# Side-chain edits in a minibinder against FliW

The target is the flagellar assembly factor FliW from Heliomicrobium. The site is a broad surface of strands, loops and short helices, with aromatic and aliphatic patches set among charged residues.

Target sequence: MQVHSSRFGTVEFHPEDVIRFEKGLPGFEKEKRFILIPYEEKGPFFFLRSLDNPELEFFTGDPFAFFPDYEVKLASVDQQELAIDHPEEALALVIFTLADEPKDITVNLKAPLVINRGKGLARQVILDNDHYSTRHRLEAS

Starting binder, 93 residues: REEDDEGALTLKNDRRGVREVKASELFPYSGASPTPIESLIELLREGGGNFKPVAVEEEEDPNETEEERIRRQNRESYRRTLRAAEEALAASQ

Predicted starting complex, target first:
Amino acid sequence: MQVHSSRFGTVEFHPEDVIRFEKGLPGFEKEKRFILIPYEEKGPFFFLRSLDNPELEFFTGDPFAFFPDYEVKLASVDQQELAIDHPEEALALVIFTLADEPKDITVNLKAPLVINRGKGLARQVILDNDHYSTRHRLEAS
Amino acid sequence: REEDDEGALTLKNDRRGVREVKASELFPYSGASPTPIESLIELLREGGGNFKPVAVEEEEDPNETEEERIRRQNRESYRRTLRAAEEALAASQ
């Protein structure tokens, strides 16, 4: 299967590459079918792009590439909805909010995307602790 | 009474894989000025993947639920990603 991307040209994907948010993303509840397009060949960044609305995409990344101490405690209800029984079945991504200056770019650590790698089921999960917010800046140590 | 906390799984920085979604080609943004995404990548390279998550102080709407905040934040993130793409394209013309 193929879609066209103005950023990446032709993007070829298979049915098993489709990521399904059965309840959609909050704020975009009608958008249920997505693909992850790598921003670069080996980097931690991906566009999460809707298959039904080509203009709808989010810039995301692997949070563990930036915040080595980040943890996602996945509650039982989310495990059941995602059909995740073991941590190795799960993949976490976080959504960035871009800005003109790098110091103003933020990342949502409060509500990561959690994906069952094998089944392609996904959900944006709201974490239950107060250590994380929806707007974290990146600050080098 | 919830049993979620006792049955919770913790995802950590470990070997949990990446996935490979294939783009047939990469069409780079070009331009004299770095795009916001290019600037983010440069920042991350300088930090070596070792960043401190600093929460942005903001006015809170006391009537906004967490779910409403997530919806609002997702809409903002979408708009900023779209704007960055439009600006990069315009700069490359």

All structures and outcomes here come from computation, and none has been measured. The binder wraps around FliW with an N-terminal loop, three helices and a short strand. Edited positions always belong to the binder, and the residues they contact belong to the target.

Round 1. S77Q changes a serine in the third helix that rests on target F58 and hydrogen-bonds to T97. The variant comes out far behind the start in the prediction and is dropped. It cannot be placed reliably on FliW, which suggests that glutamine is too long for this spot.

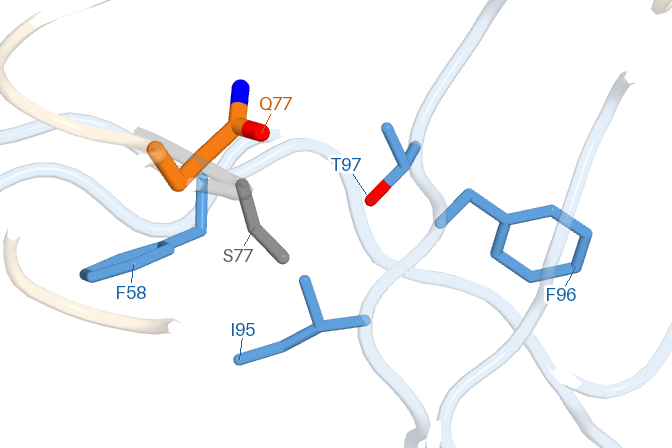
S77Q near target F58 and T97, with the old side chain gray, the new one orange and target residues blue. Here and below, any dashes link polar atoms that lie close in one sampled model; the description keeps to bonds found in a majority of the models.

Round 2. L44Y replaces a second-helix leucine lying against target F45, F66 and L138. It is predicted to improve binding and becomes the best design so far. Tyrosine keeps F45 and F66 and trades L138 for P44 and A65. Its broad ring probably covers this aromatic patch better.

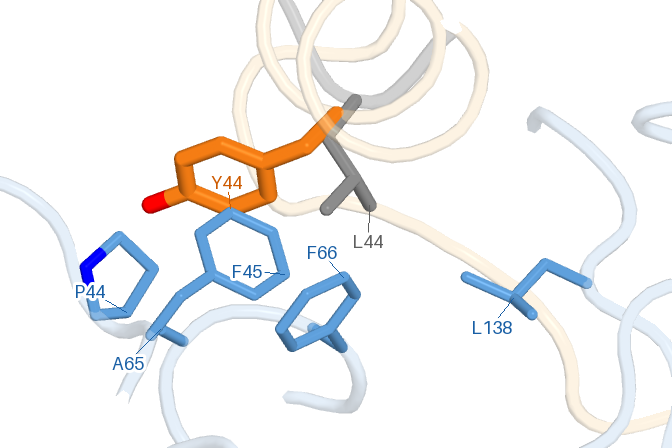
L44Y among target P44, F45, A65, F66 and L138.

Round 3. S77Q is applied to the Y44 design, whose serine still hydrogen-bonds to target T97. The calculation strongly disfavors it, and serine stays. Again no dependable complex emerges, so tyrosine at 44 does not offset the apparent crowding.

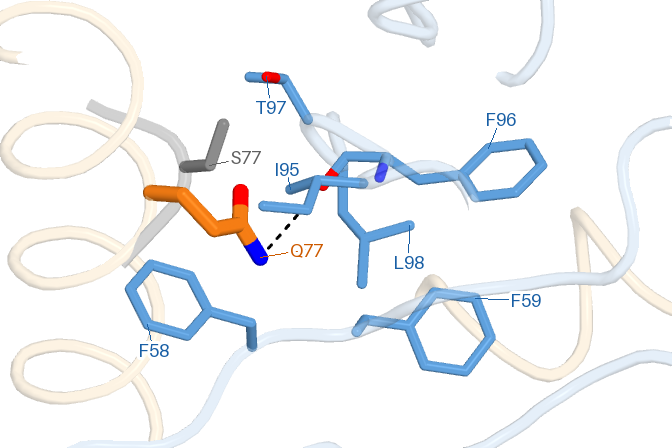
S77Q beside target F58, T97 and L98.

Round 4. V21F/I37V/S77Q alters that serine and two hydrophobic residues. V21, in the first helix, touches target V11, F13, I35 and I37, while the binder's own I37, in the second, meets Y39, F47, F59 and L98. The combination underperforms badly in silico and is discarded. Its placement is uncertain, as with S77Q alone, so it says little about the other two edits.

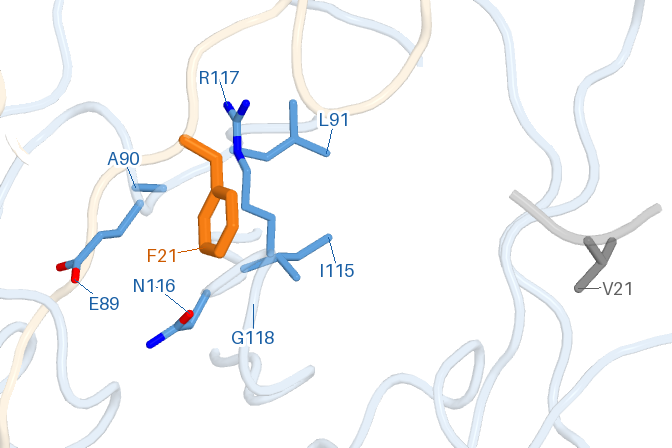
V21F near target L91, I115 and R117, with the variant overlaid on the earlier design's pose.

Round 5. E25L swaps a loop glutamate that only grazes target F8, G9 and T10. Predicted binding is essentially unchanged, and the edit is not kept. Leucine lies against D17 instead, an acidic partner that probably offers a hydrocarbon side chain little.

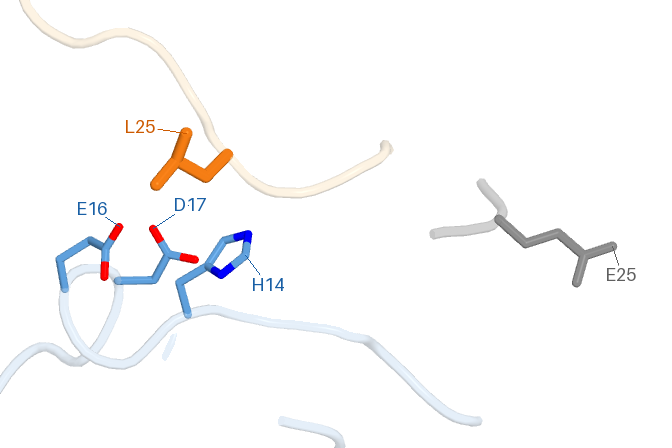
E25L near target H14, E16 and D17, with the old binder overlaid on the new pose.

Round 6. In I41F/R45K/R69L, I41 starts against target Y39 and F45, R45 forms a salt bridge with E40, and R69 touches T134. The result is level with the best design so far in the prediction, so nothing carries forward. F41 keeps the aromatic neighbors and adds E40, K45 has no lasting partner, and L69 still meets T134. Either the salt bridge matters little or another change compensates.

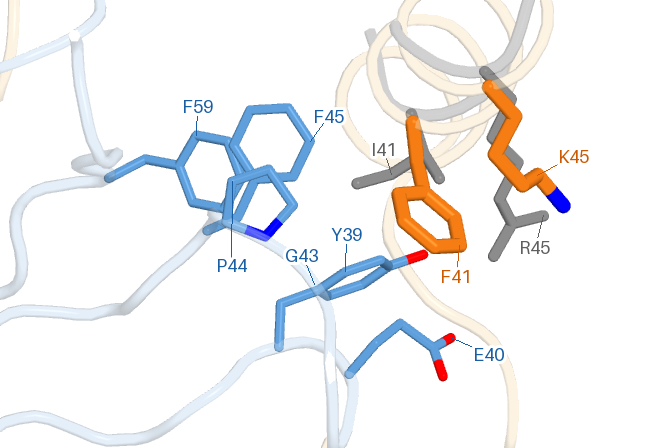
I41F and R45K near target Y39, E40 and F45.

Round 7. D14E/E25N/L40F changes two loop residues that brush the target, D14 at R117 and E25 around F8. It also replaces L40, which nestles among target F45, F59, F96 and I105. The variant is predicted to bind much worse and is set aside. The binder shifts, E14 and N25 find no stable contacts, and F40 exchanges F96 for L138. The ring may overfill the pocket, though L40F is not tested alone.

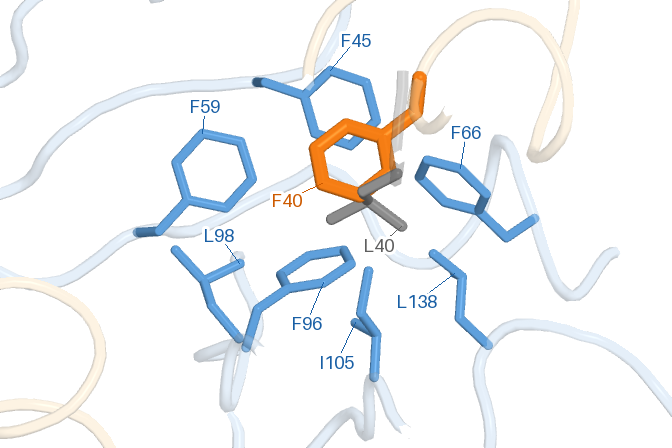
L40F among target F45, F59, F96, I105 and L138.

Round 8. N13A shortens a loop asparagine resting on target F64. The calculation has no clear preference, and asparagine remains. Alanine still reaches F64, so the amide appears dispensable.

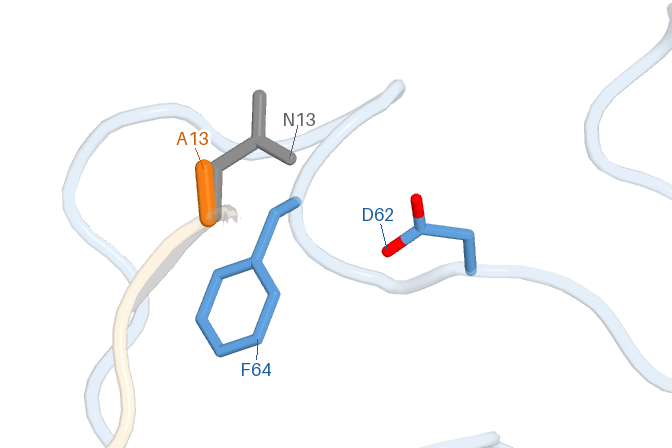
N13A beside target D62 and F64.

Round 9. V18I/K22R/I41R starts from V18 against target L36 and L91, K22 paired through its backbone with E12, and I41 against Y39 and F45. It comes out far behind in the prediction and is not retained. In a shifted pose, I18 has no firm contact, R22 skims H14, E16 and D17, and R41 moves to P102. Putting a charge against the aromatic patch may be costly, but any of the edits could contribute.

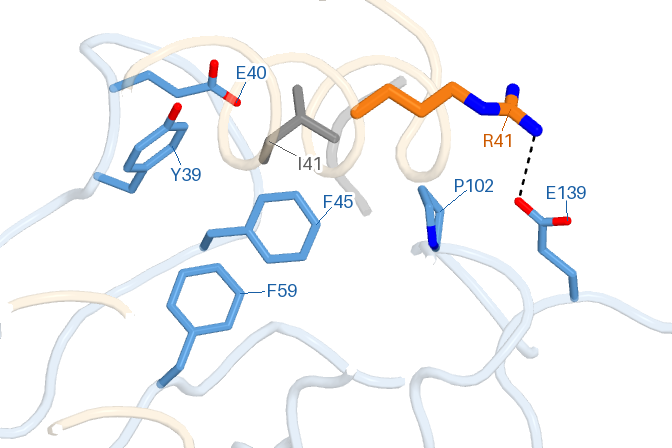
I41R with target Y39, F45 and P102.

Round 10. N74Y/Y78F/A85E edits the third helix. N74 hydrogen-bonds to target Q124 and the P26 backbone, Y78 lies on F28, L56 and F58, and A85 hardly reaches R7 and E57. The set is predicted to impair binding severely and is dropped. The binder repositions, with F78 keeping the same partners and E85 holding none. Y74 meets L25, P26, F58, I95, L113 and Q124 and bonds to the A111 backbone, but loses asparagine's hydrogen bonds. Its bulk may displace the helix, although this round cannot isolate that effect.

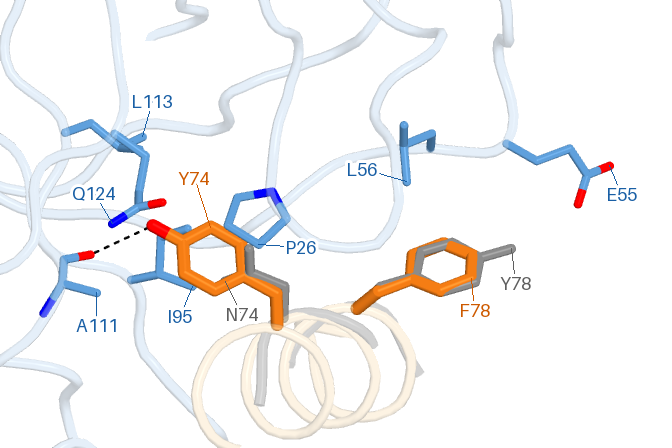
N74Y and Y78F near target P26, L56, I95, A111 and Q124.

Round 11. R75Q replaces a third-helix arginine lying across target F28. The two designs perform about equally in silico, and arginine stays. Glutamine also rests on F28, suggesting that this contact does not need a positive charge.

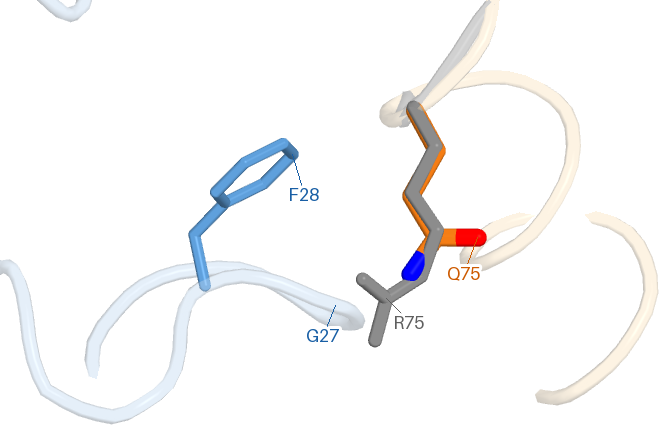
R75Q beside target G27 and F28.

Round 12. R15M/R19S/A85G changes R15, which has no regular partner, and R19, which touches target E16 and D17 and bonds to the E16 and G118 backbones. A85 makes only glancing contact with R7 and E57. Predicted binding hardly moves, and the edits are left out. M15 reaches F46, D62 and L91, S19 meets P38 and bonds to the L36 backbone, and G85 just skims R7. Gains and losses may cancel.

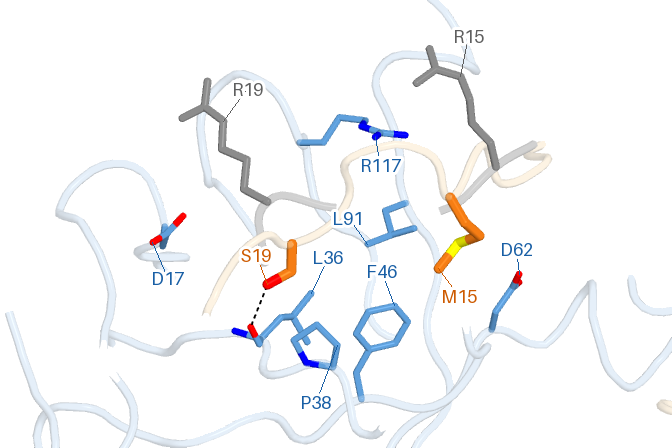
R19S and R15M near target L36, P38, F46, D62 and L91.

Round 13. K12R/G17S/Y44L alters K12, which touches target E71, and G17, which grazes R117. It also removes the tyrosine from P44, F45, A65 and F66. The calculation disfavors this variant, so Y44 stays. R12 only brushes F64 and Y70, S17 has no settled partner, and L44 returns to F45, F66 and L138. Given round 2, losing the ring is a likely cause.

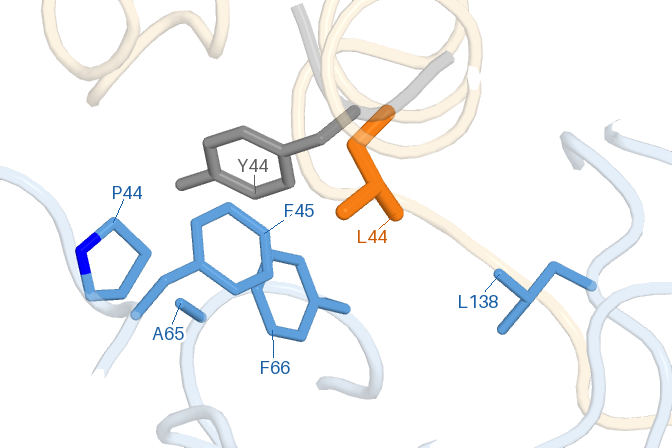
Y44L among target P44, F45, A65, F66 and L138.

Round 14. N13P/K22L/A85K replaces N13 on target F64, K22 with its backbone pairing to E12, and A85 at the fringe of R7 and E57. The variant outperforms the Y44 design in silico and becomes the best design so far, with all three edits retained. P13 keeps F64, while L22 settles against L36, L91, I115 and R117. K85 lies along F8 and F47 and forms a salt bridge with E57, despite the like charge of nearby R49. Hydrophobic burial, charge pairing and a stiffer loop could each help, and their shares are unknown.

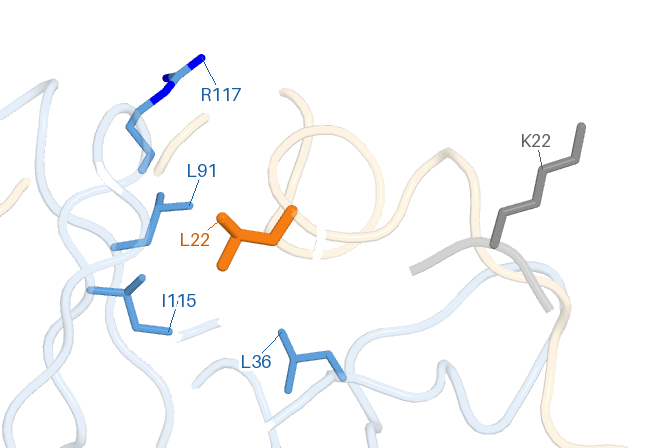
K22L among target L36, L91, I115 and R117, with the old binder overlaid on the new pose.

Round 15. L11G/V18I/A55R changes L11, which pairs backbones with target V72 and touches L74, A90 and V114. V18 now sits on F46, D62 and L93, and A55, in the strand, hydrogen-bonds through its backbone to H136. The variant is predicted to bind far worse and is discarded. No trustworthy pose remains to show why. Removing the leucine anchor or crowding the strand are possibilities, as is V18I, which also appears in round 9.

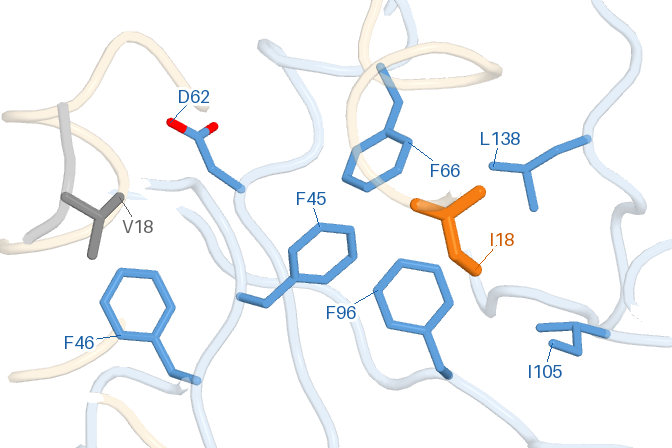
V18I near target F46 and D62, with the variant overlaid on the earlier design's pose.

Round 16. Q73I replaces a third-helix glutamine that hydrogen-bonds to target T97 and touches T134 and R135. The prediction is about even, and glutamine remains. Isoleucine loses the bond but keeps T134 and R135, while binder E76 gains a salt bridge to R135 that may compensate.

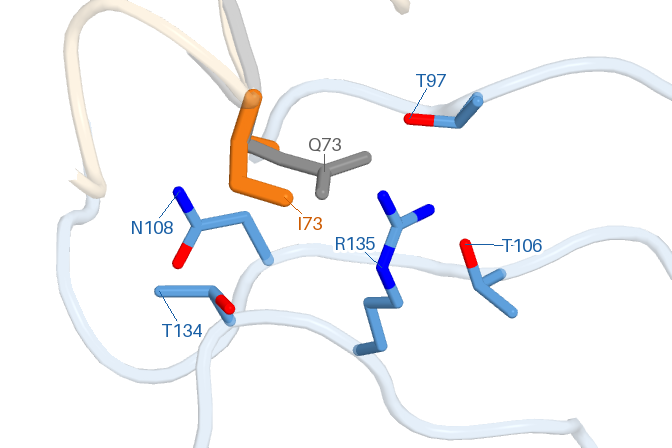
Q73I near target T97, T134 and R135.

The best design overall is N13P/K22L/L44Y/A85K, from round 14. It is predicted to bind far better than the start, with a confidently modelled interface.

Final sequence: REEDDEGALTLKPDRRGVREVLASELFPYSGASPTPIESLIELYREGGGNFKPVAVEEEEDPNETEEERIRRQNRESYRRTLRAKEEALAASQ

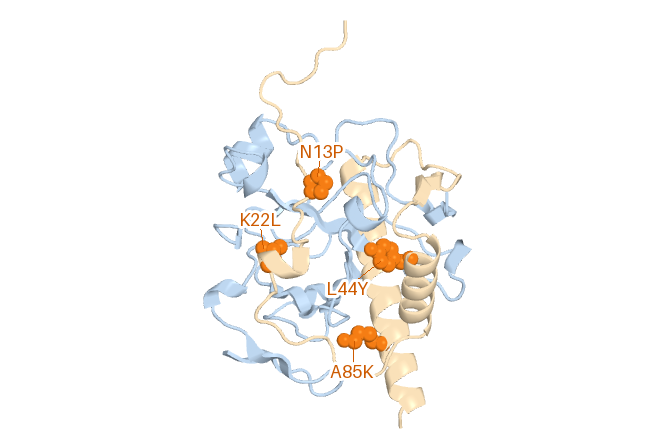
The final complex, with FliW pale blue, the binder pale orange and side chains that differ from the start as orange spheres.

The predictions favor a binder that covers FliW's separate hydrophobic patches with well-sized side chains. The clearest preferences are tyrosine over leucine at binder position 44, against target F45 and F66, and serine over glutamine at 77, beside target T97. Leucine at 22, facing target L36, L91 and I115, and lysine at 85, pairing with target E57, are favored as a set with P13.

The modelled interface also rests on aliphatic binder residues L11, I37, L40 and I41, aromatic F51 and Y78, and the hydrogen bonds of N74. Backbone pairing ties binder L9 and L11 to target L74 and V72, and binder K52, V54 and V56 to target E139, R137 and R135. Binder positions 13, 25, 73 and 75 tolerate the single substitutions tried.

The calculations argue most firmly against glutamine at binder position 77. Larger rings at 40 or 74, arginine at 41 or 55, glycine at 11 and isoleucine at 18 also warrant caution, although each appears only alongside other edits.